User: A methionine sits amid the helical binding site of this target, a bacterial cytoplasmic protein or possibly one domain of it. How does the starting nanobody meet that surface?

Target sequence: MDHSTPSRKELIELAHYRMPFGKYKGRLLYELPLPYLVWFRGKGFPPGKLGRNLQIVFGMKENGLEGMLARIRKEFPRQNP

Starting nanobody: EVQLQASGGGFVQPGGSLRLSCAASGYISDDEPMGWFRQAPGKEREFVSAISNLRDPATYYADSVKGRFTISRDNSKNTVYLQMNSLRAEDTATYYCAPLLLYLLYPDSEDYDYWGQGTQVTVSS

Predicted starting complex, target first:
């Protein structure tokens, strides 16, 4: 029943999540440039997990919180690469 | 079901201090990042401060409150605090506590169940 409610596990997964396509394919989502995210928001974030993650990253960058994801990634390194 | 209750607000003169508390009545994971947010009448809700509850907790502040406000957490009491010093008129607002991710996903939600009633802080000259 993991639908729309956020959780700590979701943030850990997000900290390791990479852009799956496009200009910035392979880049960590929290490292995407804010102007690119503004463009995405204007067109509507894609459905599903990618869109949800982009929305979270966008809010974090707007509020100066993206460093939290970098810290989480350091504290919870990828366990199953 | 989790209920969040912010308290400790009040009327204070500029330069004064207040300490807000946020108690949860149910389970919230010790590692769930928590935040303080505020909304003045006619304005959008805005981020004030957050604390990550990971192995080495880190704190975050909006530029407008850095150096004046301090967030802390007592996991044994399931409580988050906001110490507010050097208060200014522009700090007047209703203050809310919530998991950070709820704010990031639903920043403009008017859903009372997410945000509770908040606690009023009024700074008047």
């Amino acid at each position: 029943m993991d639908h729309s409610t956020p959780s700590r596990k979701e943030l850990i997964e997000l900290a390791h999540y990479r852009m799956p396509f496009g200009k910035y394919k392979g880049r960590l989502l929290y490292e995407l440039p804010l102007p690119y995210l503004v463009w995405f928001r204007g067109k509507g974030f894609p459905p599903g997990k990618l869109g949800r993650n982009l929305q979270i990253v966008f809010g974090m960058k707007e509020n100066g919180l993206e460093g939290m994801l970098a810290r989480i990634r350091k504290e919870f390194p990828r366990q199953n690469p | 079901e989790v209920q969040l209750q912010a308290s400790g607000g009040g009327f204070v003169q500029p330069g004064g201090s207040l300490r807000l508390s946020c108690a949860a009545s149910g389970y919230i994971s010790d590692d769930e990042p928590m935040g303080w947010f505020r909304q003045a009448p006619g304005k959008e809700r805005e981020f004030v401060s957050a604390i990550s509850n990971l192995r080495d907790p880190a704190t975050y502040y909006a530029d407008s409150v850095k150096g004046r406000f301090t967030i802390s957490r007592d996991n044994s009491k399931n409580t988050v605090y906001l110490q507010m010093n050097s208060l200014r008129a522009e700090d007047t607002a209703t203050y809310y506590c919530a998991p950070l991710l709820l704010y990031l996903l639903y920043p403009d939600s008017e859903d009372y169940d997410y945000w509770g009633q908040g606690t009023q802080v009024t700074v008047s000259s």

Reply: That methionine, target Met68, is covered by binder Pro33 in CDR1, Tyr60 in the framework and Leu100 in CDR3, numbering sequentially along each chain. Further CDR3 leucines lie against the neighboring surface, while binder Asp31 and Asp56 form salt bridges with target Arg8 and Arg71, respectively. All structures and binding effects here are predictions, and experiments might show something different.

User: What happens with L104V and L105S in CDR3?

Reply: The variant is a much poorer predicted binder. In the parent, meaning the best design so far, Leu104 rests on target Gly59 and Met60, and Leu105 on target Arg52 and Ile56. Shorter side chains may fail to cover this helix, but the variant cannot be placed reliably.

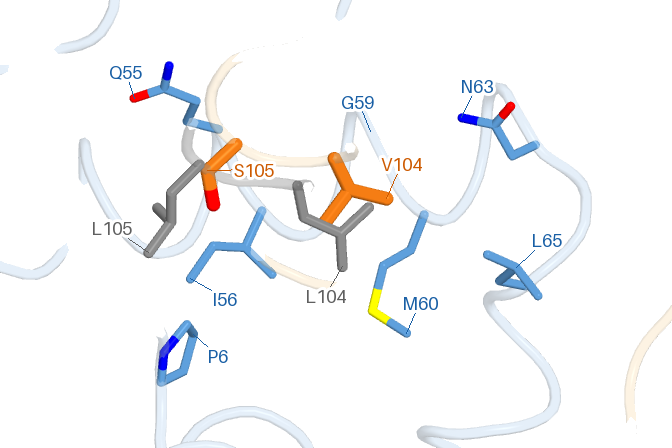
L104V and L105S near target Gln55, Ile56, Gly59 and Met60, with old side chains in gray, new ones in orange and target residues in blue. Each close-up shows one of several predicted models, with close polar atoms joined by dashes; the text goes by what most predictions agree on, which may be fewer bonds.

User: What about Y103N and Y106P, on either side of those leucines?

Reply: This step is predicted to impair binding greatly. Binder Tyr103 only grazes target Asn63, as Tyr106 does target Arg52, so the old contacts explain little, and the new ones are uncertain. Proline's restricted backbone might distort the loop.

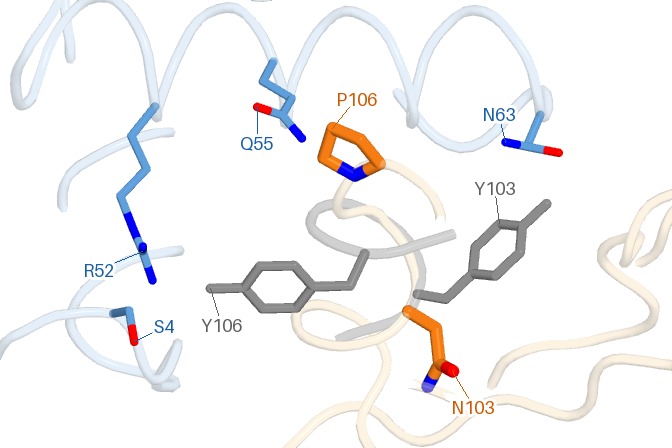
Y103N and Y106P laid onto the parent's pose, near target Arg52, Gln55 and Asn63.

User: And L101I with L105R?

Reply: The calculation strongly disfavors them and gives no dependable binding position. Binder Leu101 normally fits against target Pro6, Leu11 and Ile56. Isoleucine branches closer to the backbone and may fit badly, while binder Arg105 could be repelled by target Arg52.

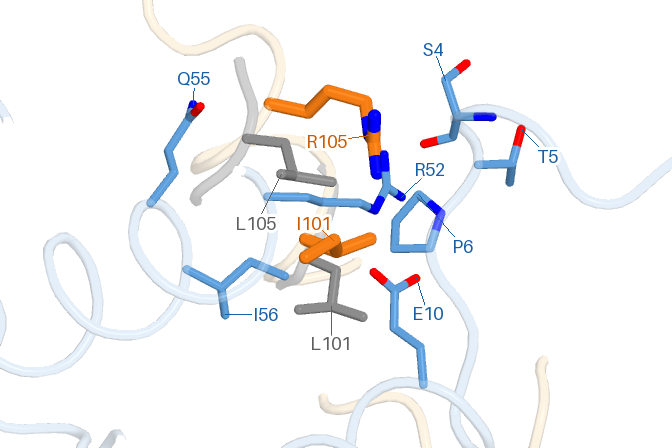
L101I and L105R overlaid on the parent's pose, with target Pro6, Arg52 and Ile56.

User: How do R55F in CDR2 and L101A fare?

Reply: They bring a large predicted loss. In the parent, Arg55 hydrogen-bonds to the backbone of target Glu75. A phenylalanine side chain cannot do that, and alanine lacks most of Leu101's nonpolar bulk. Either could matter, though the new arrangement is unresolved.

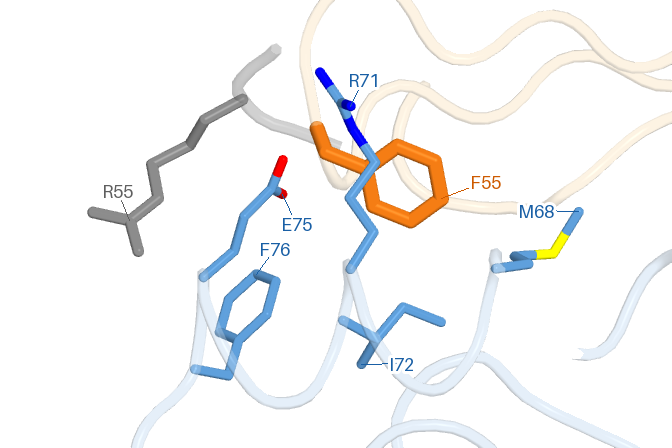
R55F laid onto the parent's pose, beside target Arg71, Glu75 and Phe76.

User: What do A50V and L54R do in CDR2?

Reply: They make a far poorer predicted binder, with no trustworthy pose. Binder Ala50 lightly touches target Met68, and Leu54 lies against target Ile72 and Phe76. Arginine would bring a charge to that hydrophobic patch, a plausible cost.

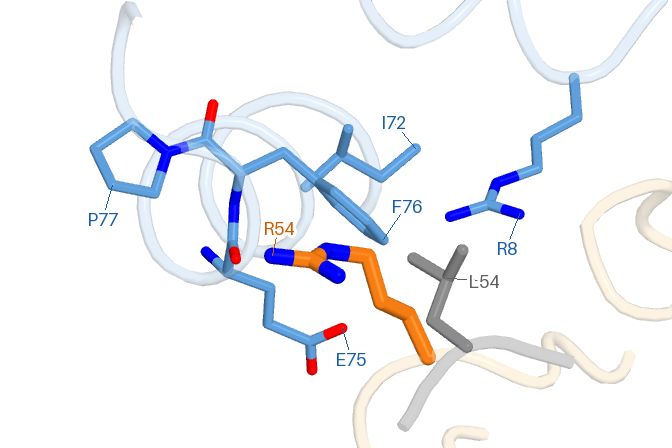
L54R superimposed on the parent's pose, near target Ile72, Glu75 and Phe76.

User: Suppose CDR1 takes D31R and P33V.

Reply: Binding is predicted to suffer badly. D31R replaces the acidic partner of target Arg8 with a like charge, and P33V alters a residue touching target Leu11 and Met68. Repulsion is a reasonable guess, but there is no reliable complex to check it against.

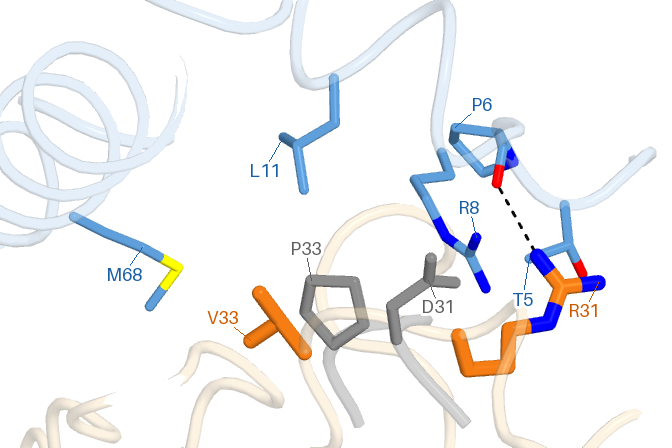
D31R and P33V with target Arg8, Leu11 and Met68.

User: What comes of L104Q with L105R?

Reply: The predicted loss is large. Binder Gln104 keeps the contacts with target Gly59 and Met60 and adds a hydrogen bond to Asn63. However, binder Arg105 sits near the like-charged target Arg52 and gives up both the Ile56 contact and a backbone hydrogen bond to Gln55. Binder Leu101 also trades target Ile56 for Met60, and the salt bridge to target Arg71 disappears. Repulsion and lost packing probably outweigh the new bond.

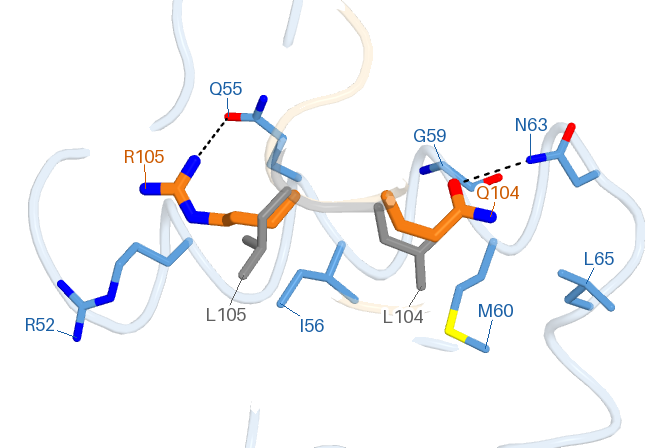
L104Q and L105R with target Arg52, Ile56, Met60 and Asn63.

User: How about E32I and L100M?

Reply: That pair is heavily disfavored by the calculation. Binder Glu32 merely brushes target Pro6 and Ser7, whereas Leu100 sits against target Leu65 and Met68. Flexible methionine may fill that spot less well, but without a credible pose the cause remains open.

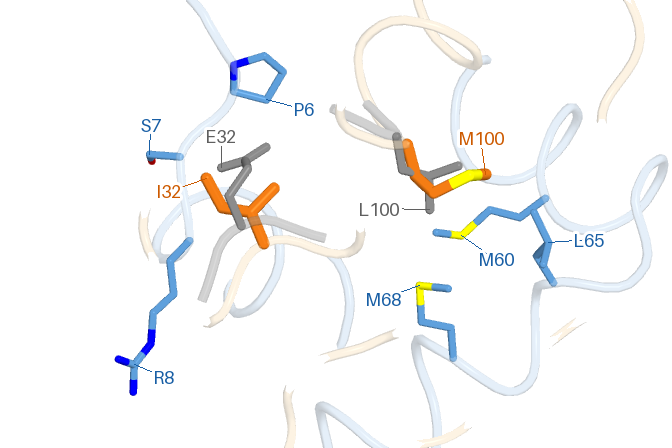
E32I and L100M with target Pro6, Ser7, Leu65 and Met68.

User: And Y103T together with L104E?

Reply: These are predicted to impair binding severely, and the new contacts cannot be established. Binder Tyr103 has little contact to lose, but Leu104 covers target Gly59 and Met60. Burying a carboxylate there would probably cost favorable interactions with water.

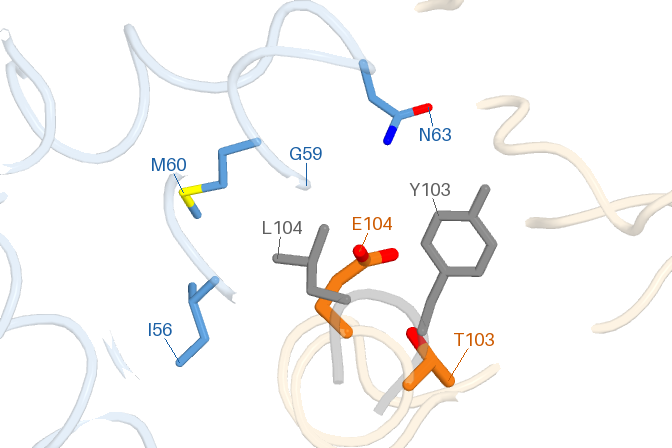
Y103T and L104E laid onto the parent's pose, near target Gly59, Met60 and Asn63.

User: What follows from D31E and L105P?

Reply: The result is a poorer predicted binder. Binder Glu31 preserves the salt bridge to target Arg8. Pro105 still touches target Ile56 but loses Arg52 and the backbone hydrogen bond to Gln55, perhaps because proline constrains the loop. Binder Leu102 gains target His3, while Pro33 leaves target Met68 and the salt bridge to target Arg71 breaks.

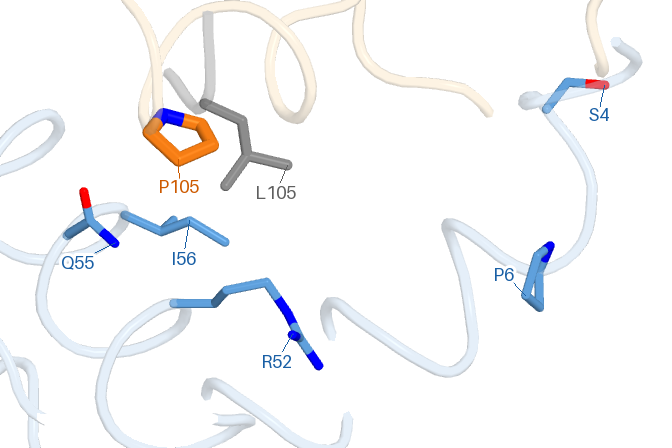
L105P beside target Arg52, Gln55 and Ile56.

User: What about D31Y and L102R?

Reply: This step is predicted to improve binding, and the variant becomes the parent. Binder Tyr31 lies against target Arg8 without the former salt bridge. Leu102 only skims target Pro6, and its replacement has no persistent contact. An aromatic ring may suit the target's arginine, or a charge may suit binder position 102; the contacts do not settle which.

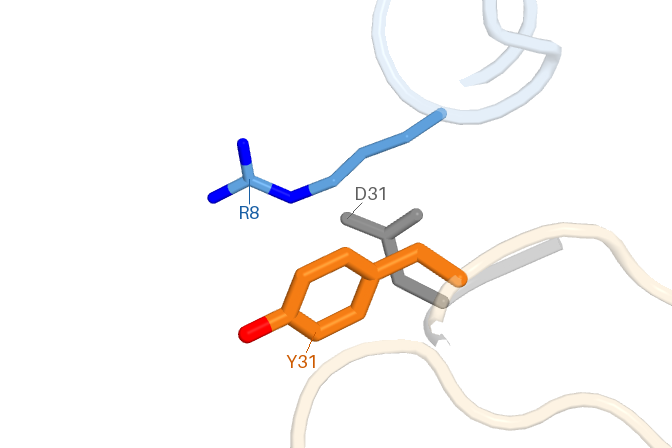
D31Y beside target Arg8.

User: What do P33V and S52L do on that parent?

Reply: They give a predicted gain, and both are carried forward. Binder Val33 reaches target Leu11 and Met68, where this parent's proline reaches only Leu11. Binder position 52 switches from target Met68 to Ile72. Binder Leu54 shifts from target Ile72 to Glu75, and Leu101 gains target Glu10, while binder Arg55 and Ala58 lose packing. Fuller hydrophobic coverage may explain the gain. P33V is evidently tolerable here, which casts suspicion on its earlier partner, D31R.

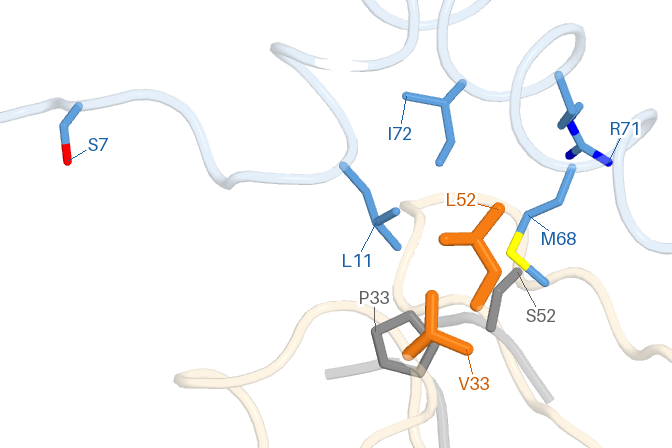
P33V and S52L with target Leu11, Met68 and Ile72.

User: How do L52F and L105F compare?

Reply: The calculation disfavors them strongly. Binder Phe52 keeps target Ile72 and adds Leu11. Phe105 lies along target Arg52, Gln55 and Ile56 but lacks leucine's backbone hydrogen bond. Target Glu75 gains a salt bridge with binder Arg55, yet also comes near the like-charged binder Asp56. The contacts hardly explain so large a loss, though the rings may be too bulky.

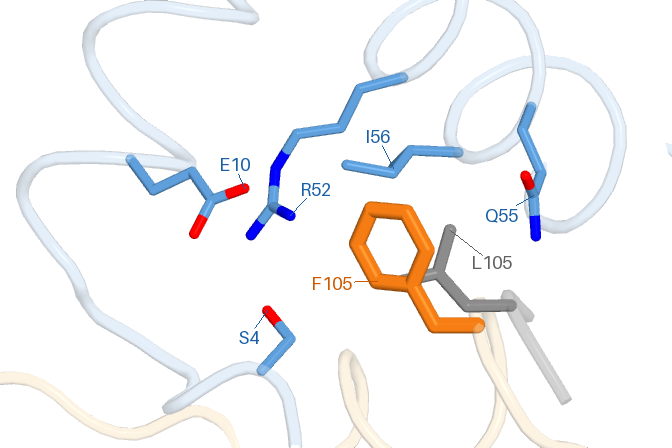
L105F with target Arg52, Gln55 and Ile56.

User: And N53G with Y103N?

Reply: That makes a much poorer predicted binder. Binder position 53 has no stable contact before or after, and position 103 loses only a glancing one with target Asn63. The effect looks indirect, possibly through loop shape: binder Val33, Leu54 and Leu101 lose target Leu11, Phe76 and Glu10, respectively.

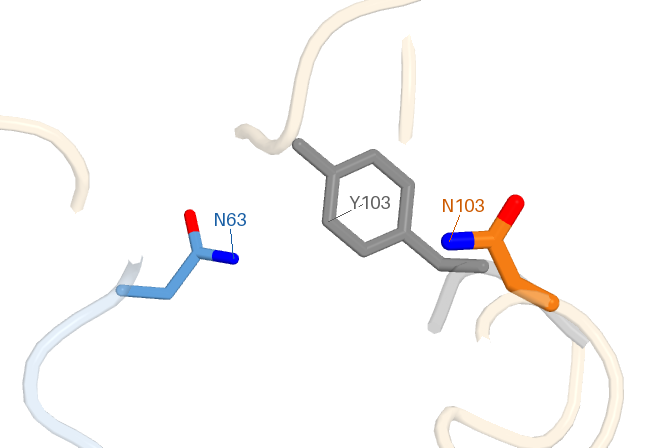
Y103N near target Asn63.

User: What is the effect of A58P and L100Y?

Reply: It is a predicted loss. Binder Pro58 meets target Arg71 more fully than alanine, and Tyr100 keeps target Leu65 and Met68 while adding Met60 and a hydrogen bond to Asn63. Other contacts appear too, including a salt bridge from binder Glu32 to target Arg8. But binder Asp56 loses its backbone hydrogen bond to target Arg71, and packing on target Leu11 and Glu10 thins. Accommodating the new rings may unsettle the rest of the interface.

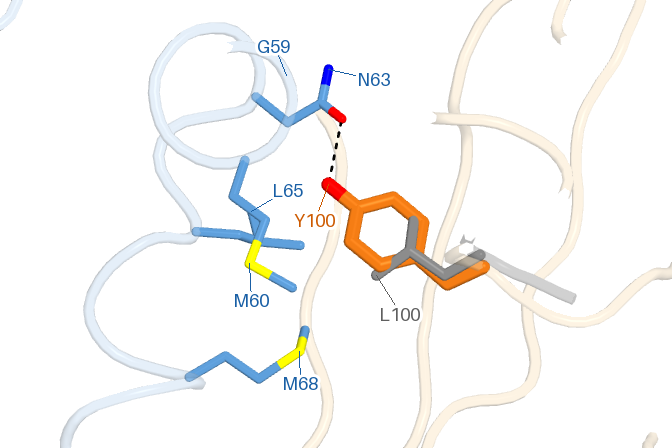
L100Y among target Met60, Asn63, Leu65 and Met68.

User: What if the mutations are A58W and L104I?

Reply: They are predicted to impair binding sharply. Binder Trp58 extends over target Met68 and Arg71, while Ile104 keeps target Gly59 but exchanges Met60 for Ile56. Binder Leu54 loses target Phe76, and Asp56 its backbone bond to target Arg71. Both replacements of Ala58 coincide with losing that bond, hinting that a small residue fits better.

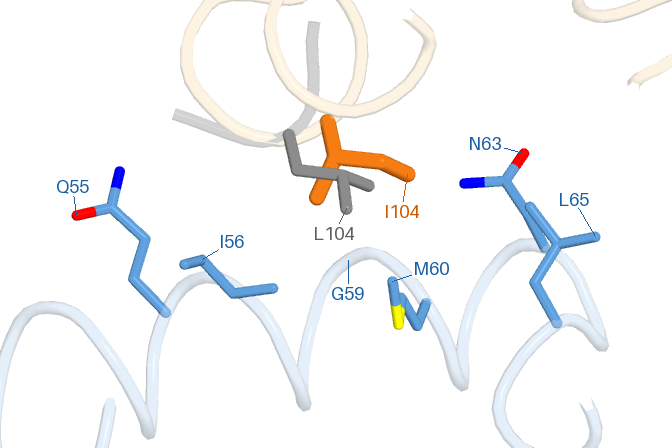
L104I with target Ile56, Gly59 and Met60.

User: How does L100Y do alongside A50S?

Reply: The predicted loss is large, and no pose is convincing. Binder Ala50 and Leu100 both border target Met68 in the parent, so added hydroxyl groups and bulk may suit this nonpolar area poorly.

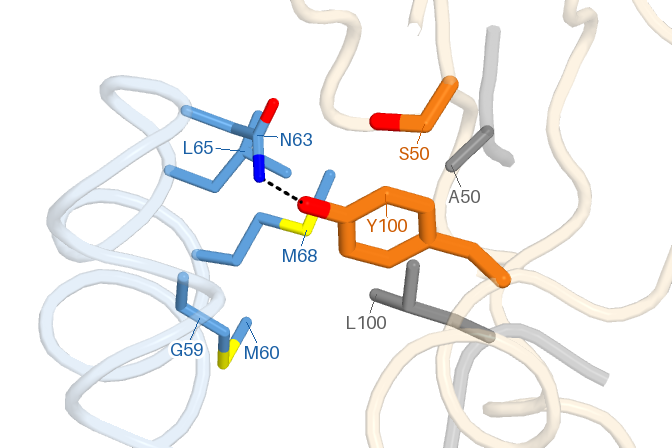
A50S and L100Y with target Met60, Leu65 and Met68.

User: What happens with E32L and N53M?

Reply: The calculation favors them, making this variant the parent. Binder Glu32 has no lasting contact, whereas Leu32 nestles against target Arg8, Leu11 and Ile72. Binder Leu52 also gains target Arg71. Met53, like the asparagine it replaces, makes no regular contact, so the leucine's packing is the likelier explanation, although the mutations are not separated.

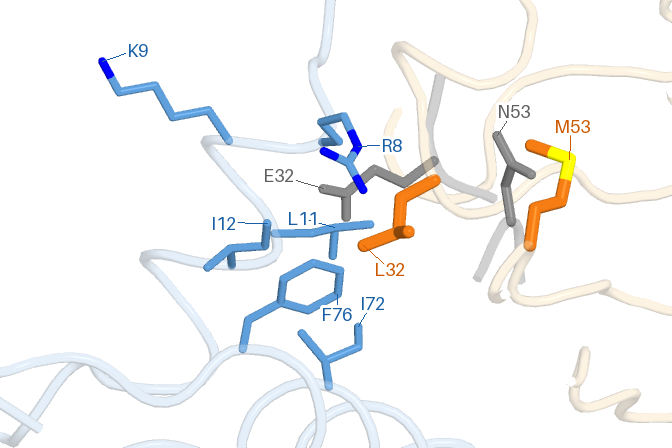
E32L and N53M with target Arg8, Leu11 and Ile72.

User: And L32D with Y106A?

Reply: This variant is a poorer predicted binder. Binder Asp32 only brushes target Ser7 and Arg8, giving up leucine's packing, and Leu52 loses target Arg71. Binder Ala106 drops a faint contact with target Arg52. A short, charged residue seems ill suited to position 32, though Y106A may contribute.

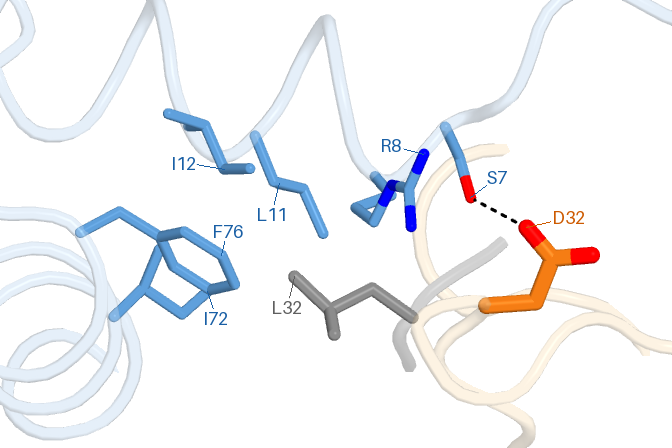
L32D with target Ser7, Arg8, Leu11 and Ile72.

User: Which design comes out best overall?

Reply: The one carrying D31Y, E32L, P33V, S52L, N53M and L102R. It is a far better predicted binder than the start, with a confidently modelled interface.

Its sequence: EVQLQASGGGFVQPGGSLRLSCAASGYISDYLVMGWFRQAPGKEREFVSAILMLRDPATYYADSVKGRFTISRDNSKNTVYLQMNSLRAEDTATYYCAPLLRYLLYPDSEDYDYWGQGTQVTVSS

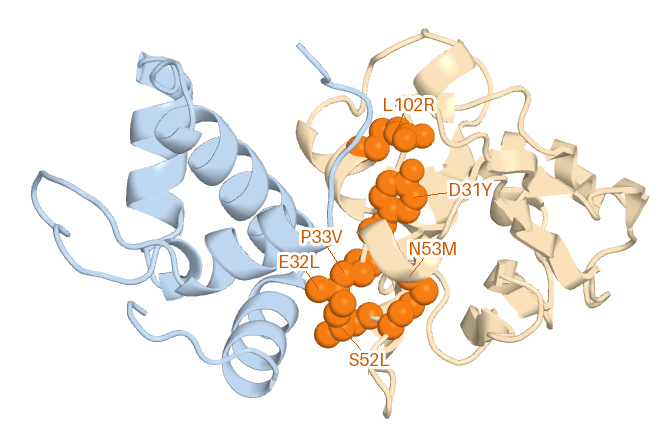
The whole final complex, with the target in pale blue, the binder in pale orange and side chains that differ from the start as orange spheres.

User: So what does this target want from a binder?

Reply: The predictions favor moderately sized aliphatic side chains across its helices. Binder Leu32, Val33, Leu52 and Leu54 together cover target Leu11, Met68, Ile72 and Phe76. In CDR3, they favor keeping Leu100, Leu101, Leu104 and Leu105 over the surface around target Ile56, Met60 and Leu65, since every step altering one is a predicted loss.

The framework aromatics Phe47 and Tyr60, never varied, also cover target Leu65. Backbone hydrogen bonds join binder Ser29 and Asp30 to target Arg8, binder Asp56 to target Arg71, and binder Leu105 to target Gln55. The original salt bridge to target Arg8 appears dispensable.

The calculations argue against positive charge beside target Arg8 or Arg52, polar groups on the hydrophobic patches, and aromatic replacements for the interface leucines. They also suggest leaving binder Ala50, Ala58, Tyr103 and Tyr106 alone despite their light contacts. Because the mutations all come in pairs, each preference at a single position remains an inference.